Biochemist: An arginine on a strand stands out at this site, one of several there on the Rieske domain-containing protein of a Phycisphaeraceae bacterium.

The target: MKKKKIAALDLDQIPDGTMQAVRVGRRNLLMVRQGHQVYALRNICAHQGARISDGVLTCTRRGGHVGEYVEEKAGRIIRCPWHNWEYDAVDGSALHDPKHTRVASYQTVVEDGKVWVMV

The starting 64-residue minibinder: DIYPVIIEVEDDPDNNDYKPLLKKPTITDPKTGKTFDRAKDYIGIEPTDDDDGNLKVIFYFKEN

A model of the two together, with the target as the first chain:
Amino acid sequence: MKKKKIAALDLDQIPDGTMQAVRVGRRNLLMVRQGHQVYALRNICAHQGARISDGVLTCTRRGGHVGEYVEEKAGRIIRCPWHNWEYDAVDGSALHDPKHTRVASYQTVVEDGKVWVMV
Amino acid sequence: DIYPVIIEVEDDPDNNDYKPLLKKPTITDPKTGKTFDRAKDYIGIEPTDDDDGNLKVIFYFKEN
């Protein structure tokens, strides 16, 4: 069965480097914009059902040389506002348990100034 | 191995049955009647959707 392409919103309605709650049909989604790329996740925290769109868009940090940190995945990590569970916007995986905990993620296409969601 | 249990939930973050579901000490698969202990058998959790966009939650349990 082939996936359906559903129009979500115009790309310019999501400021670059931000995230926004978007209802697409029956789906309450979170959209995260990085340039001309948009990531789409189900807008619900796997922990206790909070709206992850109410949280913050952030990065991870990793160590470099002793005493140094490098920010990674800038603008790609969503931190839930209730208990600070963090999700990778690219695939919906929870950073503390990426093998077994995630929220649904959806392929998107940006075409003709519009964001389309493949379901 | 890993046993997925799929439960339908209401998709209203302000008024849904997601959090009450998480308070249950056991989860029963409605398809088979098989019951899992949320503390002992738990592996993971994934809120997702069906083809029509309705919210559902997959619990992942270990099956002994």
């Amino acid at each position: 069965m082939k996936k359906k392409k559903i129009a979500a919103l115009d790309l310019d309605q999501i400021p670059d480097g931000t995230m926004q709650a978007v209802r697409v049909g029956r789906r309450n989604l979170l959209m995260v914009r990085q340039g001309h790329q948009v990531y789409a996740l189900r807008n619900i925290c796997a922990h206790q059902g909070a709206r992850i769109s109410d949280g913050v868009l952030t990065c991870t940090r990793r160590g470099g040389h002793v005493g140094e940190y490098v920010e990674e995945k800038a603008g790609r990590i969503i931190r839930c506002p209730w208990h600070n569970w963090e999700y990778d916007a690219v695939d919906g995986s929870a950073l503390h348990d990426p093998k077994h905990t995630r929220v649904a993620s959806y392929q998107t296409v940006v075409e003709d100034g519009k964001v389309w969601v493949m379901v | 191995d890993i046993y997925p249990v799929i439960i339908e939930v209401e998709d209203d973050p302000d008024n849904n049955d997601y959090k009450p579901l998480l308070k249950k000490p056991t989860i029963t698969d409605p398809k088979t009647g098989k019951t899992f202990d949320r503390a002992k058998d738990y592996i993971g959790i994934e809120p997702t959707d069906d083809d029509d966009g309705n919210l559902k939650v997959i619990f992942y349990f270990k099956e002994n």

Structural biologist: All structures and binding effects here are computed estimates, still needing experimental confirmation. Changed residues are the binder's, and the partners they touch are the target's.

Biochemist: First is I2V+Y18F+D49F. Ile2 grazes His100, Tyr18 lies on the loop from Ile44 to Gly49, and Asp49 salt-bridges Arg27 and Arg42.

Structural biologist: Predicted binding is much weaker, and no reliable pose emerges. Losing the acid between those arginines is a plausible cause.

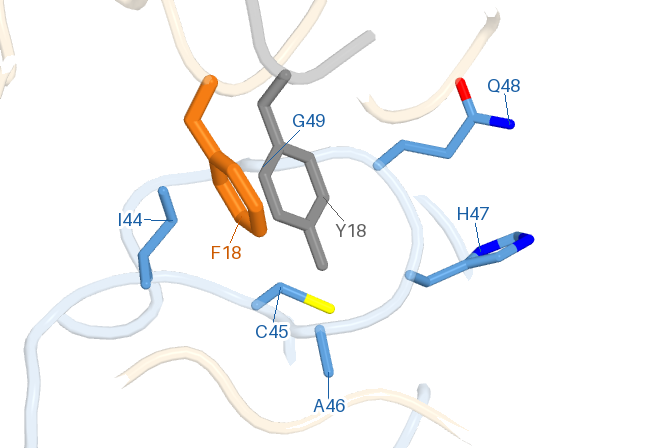
Y18F beside target Ile44 to Gly49, with the old side chain gray, the new orange and the target blue. Here and below, any dashes link polar atoms that lie close in one sampled model; the text follows the consensus of the predictions, so the two can differ.

Biochemist: And Y18N+I45Y+L55N? Tyr18 hydrogen-bonds to Ala46's backbone, Ile45 rests on Ala46, and Leu55 on Arg42 and Ile44.

Structural biologist: It is far less likely to bind, by the model, and has no convincing placement. The asparagines probably sacrifice nonpolar packing.

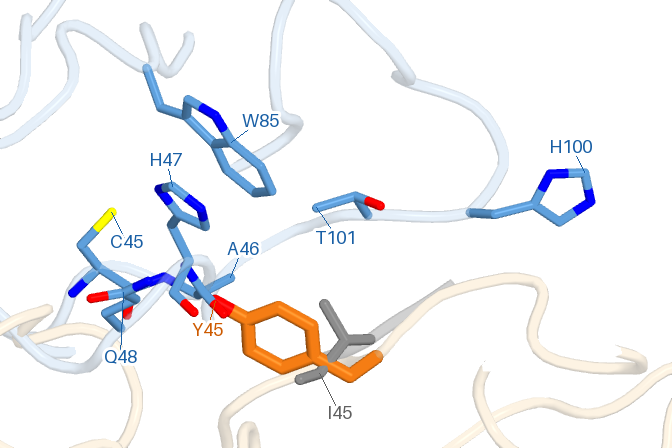
I45Y near target Ala46 and His100, overlaid on the earlier pose.

Biochemist: In D11Y+Y42T+P47W, Asp11 starts out bonded to Asn28 and Arg42, Tyr42 brushes Thr101, and Pro47 contacts Ile44, Ala46 and Val103.

Structural biologist: That is computed to be unfavorable. Tyr11 lacks the Arg42 salt bridge and Trp47 misses Val103, perhaps outweighing a new backbone bond to Arg102.

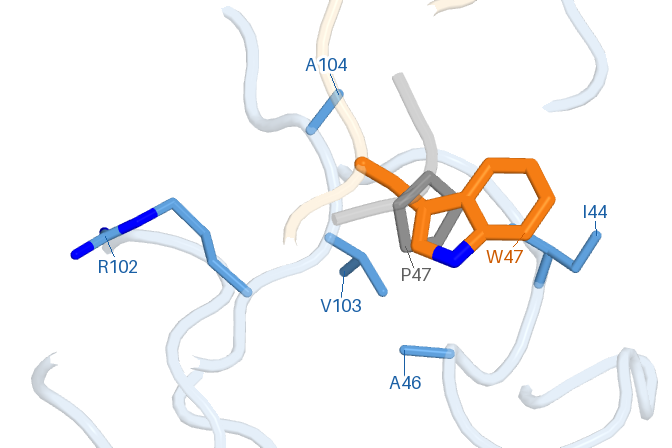
P47W with target Ile44, Ala46 and Val103.

Biochemist: What about Y18F+I45T? Helical Tyr18 and strand residue Ile45 both meet Ala46.

Structural biologist: It is predicted to bind better and becomes the incumbent, the design to beat. Phe18 packs against Ala46, His47 and Gln48. Thr45 retains backbone pairing with His100 and Arg102 and adds a bond to Thr101, which may help. The first failure apparently needed more than Y18F.

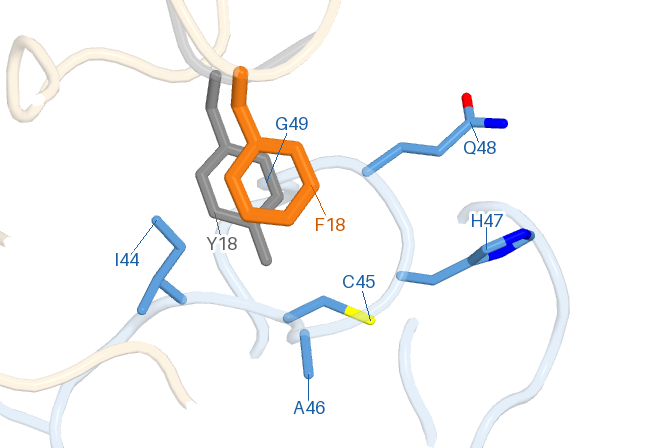
Y18F alongside target Ala46, His47 and Gln48.

Biochemist: Next, D11E+E46D+D50R. Asp11 holds Asn28 and Arg42, Glu46 leans on Arg102, and Asp50's backbone bonds to Arg27.

Structural biologist: The changes are predicted to be very damaging. Glu11 still reaches Arg42 but leaves Asn28, and binder Phe18 slips off Ala46 and His47. The longer acid may shift the fit.

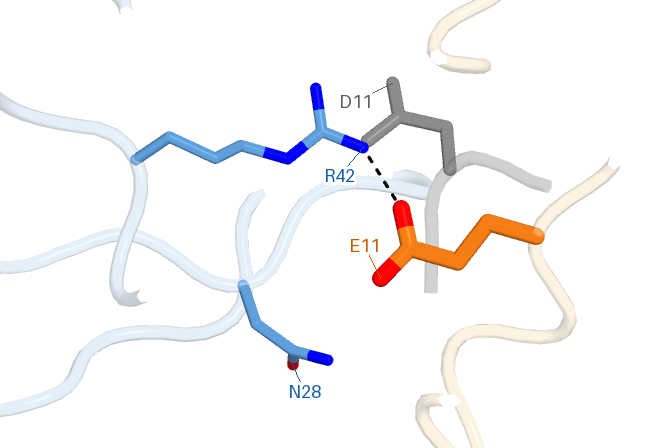
D11E near target Asn28 and Arg42, with the old binder superposed.

Biochemist: How does G44L+T45Y+G53W fare? Gly44 skims Asp97, His100 and Thr101, Thr45 pairs with the target backbone, and Gly53 bonds to Arg42.

Structural biologist: Much worse in predicted binding, without a trustworthy pose. Large side chains may obstruct the close approach of the backbones.

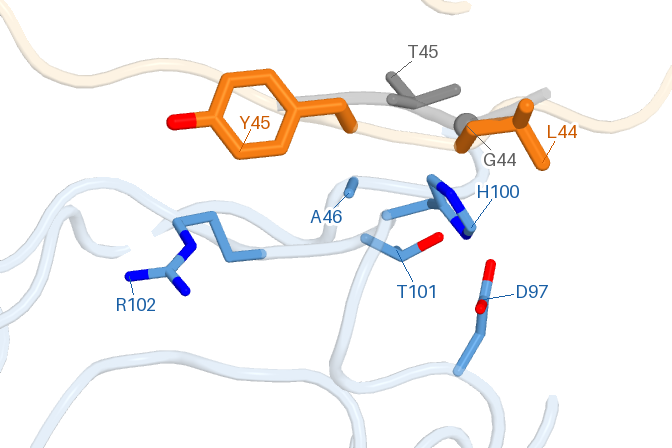
T45Y and G44L near target Ala46, His100 and Arg102.

Biochemist: Take E46Q+D51E+L55R. Glu46 touches Arg102, Asp51's backbone bonds to Arg27, and Leu55 covers Arg42 and Ile44.

Structural biologist: Predicted binding is far weaker. Arg55 puts positive charge beside Arg42, probably repelling it, and abandons Ile44. Glu51 also loses the Arg27 bond.

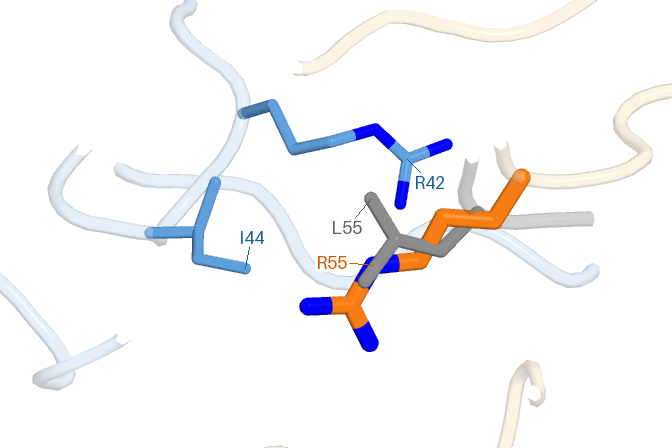
L55R with target Arg42 and Ile44.

Biochemist: And D11E+D51S+G53P? Asp11 and Gly53 engage Arg42, and Asp51 engages Arg27.

Structural biologist: This is computed to be highly unfavorable, with no dependable pose. Proline may distort the backbone near Arg42, though D11E has now featured in another failure.

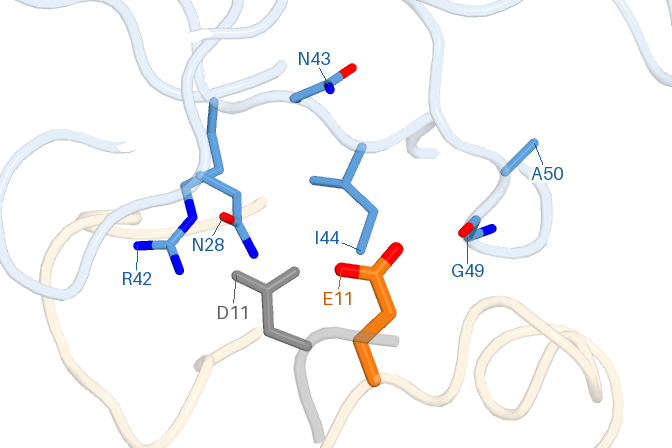
D11E near target Asn28 and Arg42, overlaid on the earlier pose.

Biochemist: F18Y+A39K+T45I restores two original residues. Phe18 and Thr45 touch Ala46, while Ala39 has no lasting partner.

Structural biologist: Predicted binding is about level, so the incumbent stays. Tyr18 regains its Ala46 hydrogen bond, Ile45 drops the Thr101 bond, and Lys39 finds no partner. Either pair seems workable, which tempers the earlier gain.

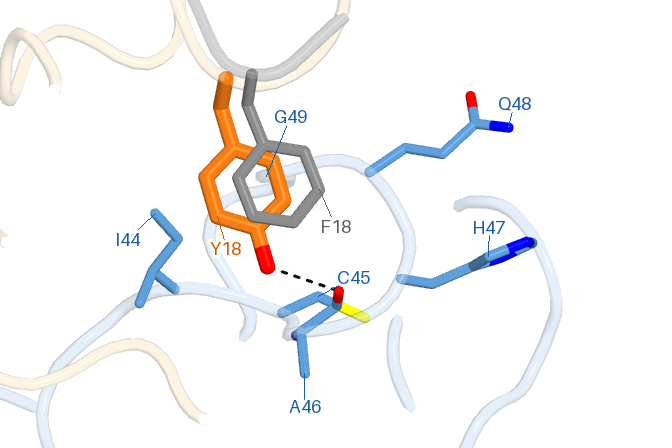
F18Y beside target Ile44 to Gly49.

Biochemist: Then P47I+D52N+N54Q? Pro47 sits against Ile44, Ala46 and Val103, while Asp52 and Asn54 bond to Arg26.

Structural biologist: Predicted binding is stronger, making this the incumbent. Ile47 keeps that packing, reaches Arg42 and adds a backbone bond to Arg102, plausibly because it has the amide hydrogen proline lacks. That may offset the lost Arg26 bonds.

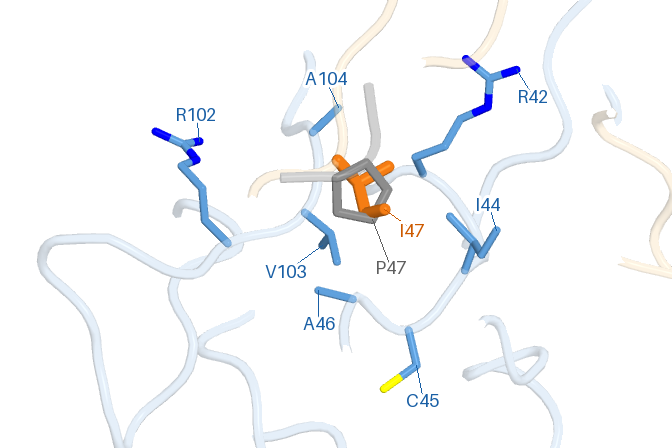
P47I among target Arg42, Ile44, Ala46, Arg102 and Val103.

Biochemist: Consider D14W+Y42T. Asp14 salt-bridges Arg51, and Tyr42 lightly touches Trp85 and Thr101.

Structural biologist: It is predicted to bind worse. Trp14 only grazes Arg23, Thr42 has no steady contact, and binder Asp11 leaves Asn28. Lost polar contacts may be responsible.

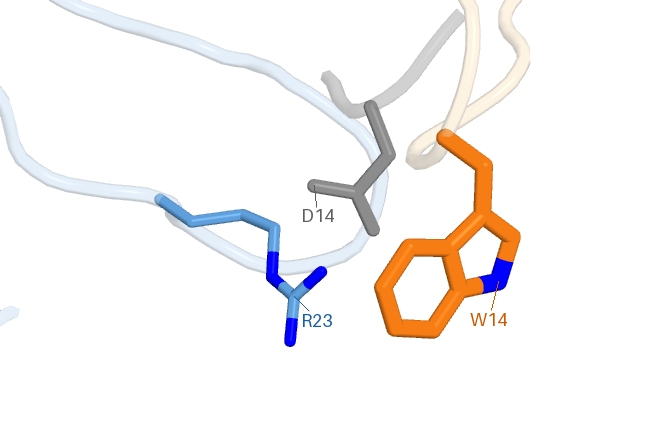
D14W near target Arg23, with the old binder superposed.

Biochemist: What of P13D+G44N+E46D? Pro13 contacts Arg51, Gly44 lies near His100, and Glu46 rests on Arg102.

Structural biologist: By the model, it is much less likely to bind. Asp13 gains Arg23 and Asn44 bonds to His100, but Asp46 scarcely reaches Arg102, and binder Ile43 and Thr45 lose packing. The strand probably sits less well.

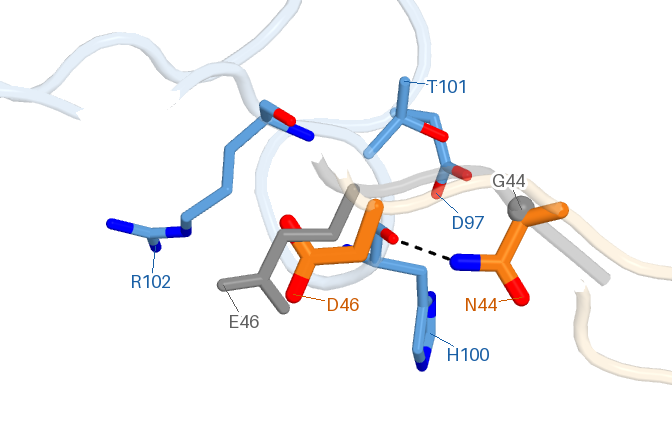
G44N and E46D near target His100 and Arg102.

Biochemist: Now I2V+I47L+Y60F. Ile2 and Tyr60 brush His100, and Ile47 spans Arg42, Ile44, Ala46 and Val103.

Structural biologist: The set is predicted to be damaging. Phe60 packs against His100, but Val2 loses it, and Leu47 misses Arg42. Isoleucine's branching may fit better.

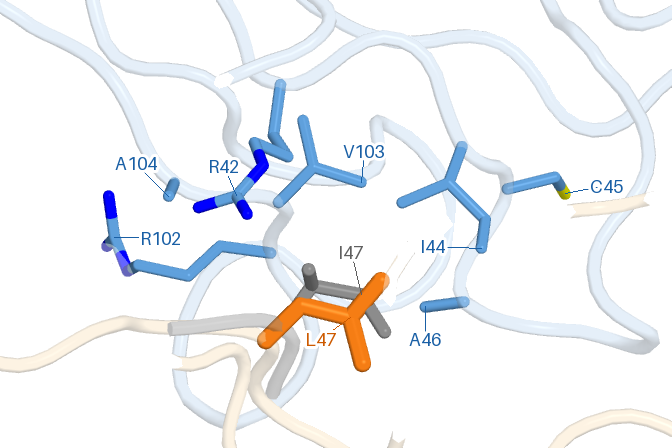
I47L with target Arg42, Ile44, Ala46 and Val103.

Biochemist: And K19R+D50A+Q54N? Lys19 and Gln54 lack steady partners, and Asp50's backbone bonds to Arg27.

Structural biologist: This is predicted to be advantageous and takes over as incumbent. Arg19 bonds to Gly49's backbone and packs against Trp82, despite nearby Arg51. Asn54 recovers Arg26, and Ala50 keeps the Arg27 bond. Either added bond could contribute.

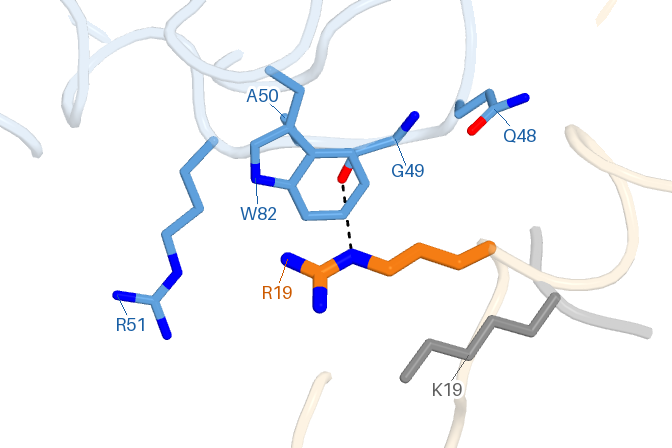
K19R near target Gly49, Arg51 and Trp82, with the old binder superposed.

Biochemist: With K34R+D51G+Y60H, Lys34 starts without a partner, Asp51 bonds to Arg27, and Tyr60 lies on His100.

Structural biologist: Predicted binding hardly moves, and the incumbent stands. Arg34 stays free and His60 still meets His100. Binder Ala50 and Gly51 lose their Arg27 bonds, which therefore look dispensable.

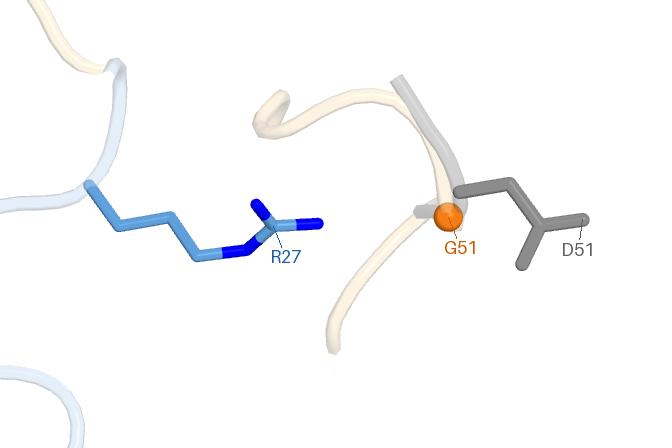
D51G beside target Arg27.

Biochemist: How about R19Y+Y60W? Arg19 contacts Gly49 and Trp82, and Tyr60 contacts His100.

Structural biologist: Both together are predicted to be tolerated, without displacing the incumbent. Tyr19 moves to Ile44 and Trp60 stays on His100, so new packing may replace what arginine supplied.

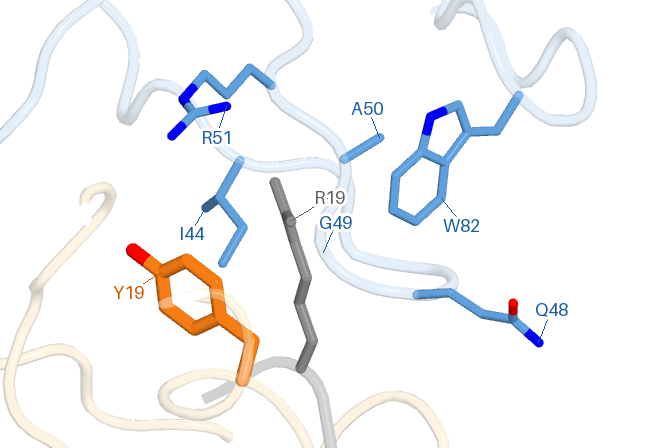
R19Y near target Ile44, Gly49 and Trp82.

Biochemist: In L22H+K23E, both helix residues begin against Gln48.

Structural biologist: Predicted binding is weaker. His22 bonds to His47's backbone, but Glu23 disengages and binder Arg19 leaves Gly49, suggesting a shifted helix.

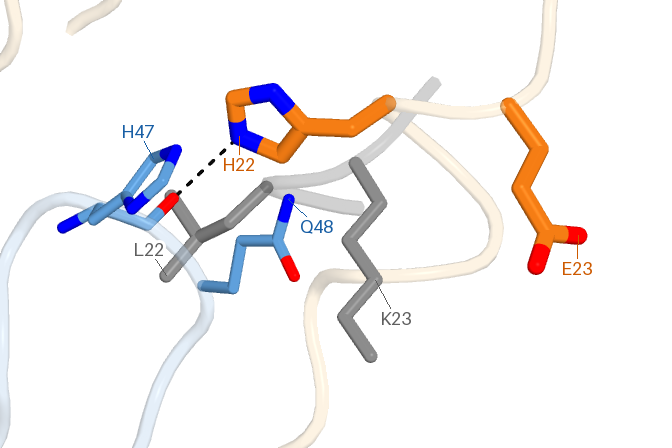
L22H and K23E near target His47 and Gln48, with the old binder superposed.

Biochemist: And I2L+R19K+G44D? Ile2 packs against His100, Arg19 against Gly49 and Trp82, and Gly44 lies near Asp97.

Structural biologist: That variant is predicted to bind far worse. Leu2 loses His100, and Lys19 keeps only Gly49 packing. Asp44 approaches Asp97, and binder Thr45 loses bonds to His100 and Thr101. Repulsion and crowding probably disturb the pairing.

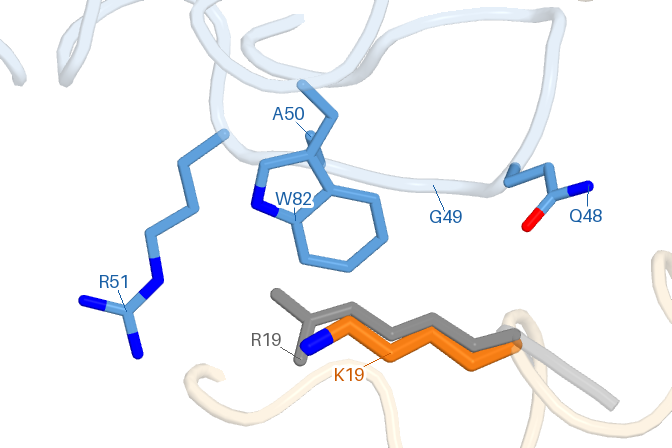
R19K with target Gly49, Arg51 and Trp82.

Biochemist: What does P13A+A50R do? Pro13 skims Arg23 and Asn28, and Ala50's backbone bonds to Arg27.

Structural biologist: Predicted binding is essentially unchanged. Ala13 packs against Arg23, and Arg50 keeps the backbone bond, which presumably needs no particular side chain. D50R therefore seems an unlikely culprit earlier.

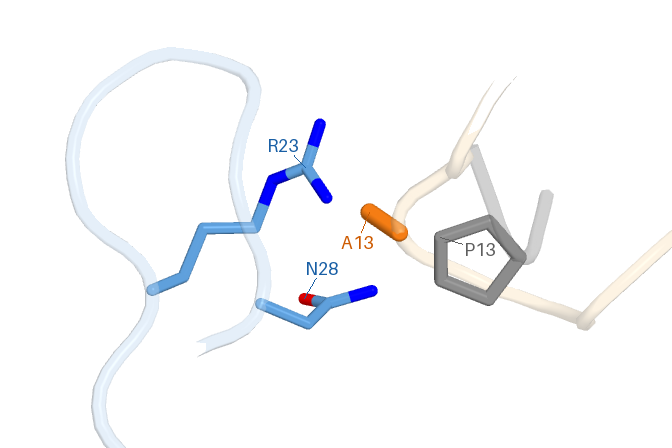
P13A near target Arg23 and Asn28, with the old binder superposed.

Biochemist: Which design is best overall?

Structural biologist: The incumbent, carrying Y18F+K19R+I45T+P47I+D50A+D52N. It has a confident modelled interface and is predicted to bind far better than the start.

Its sequence: DIYPVIIEVEDDPDNNDFRPLLKKPTITDPKTGKTFDRAKDYIGTEITDADNGNLKVIFYFKEN

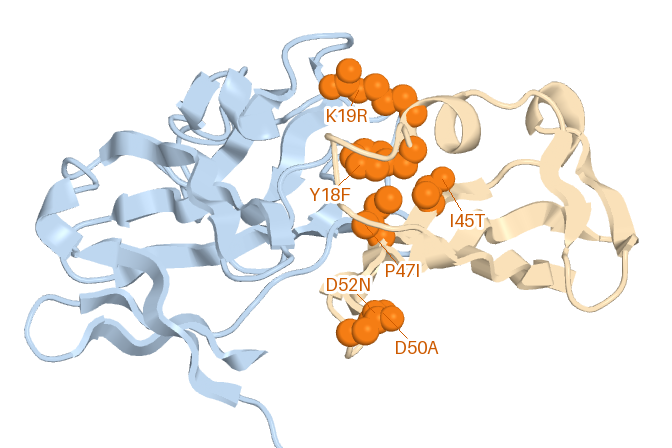
The final complex, target pale blue and binder pale orange, with changed side chains as orange spheres.

Biochemist: So what does this target want?

Structural biologist: The predictions favor a binder strand pairing with target His100, Arg102 and Ala104, with threonine or isoleucine at 45 and isoleucine at 47 over target Ile44, Ala46 and Val103. They favor aspartates at binder 11 and 49 for target Arg42 and Arg27, leucine at 55 against Arg42, and asparagine at 54 for Arg26. The binder helix suits phenylalanine or tyrosine at 18, arginine or tyrosine at 19, and Leu22 and Lys23 against target Gln48.

Because changes came in groups, individual blame is uncertain. Still, the predictions argue against replacing binder Gly44 or Gly53, putting tyrosine at 45, lengthening Asp11, shortening Glu46, or bringing positive charge to 55 beside target Arg42.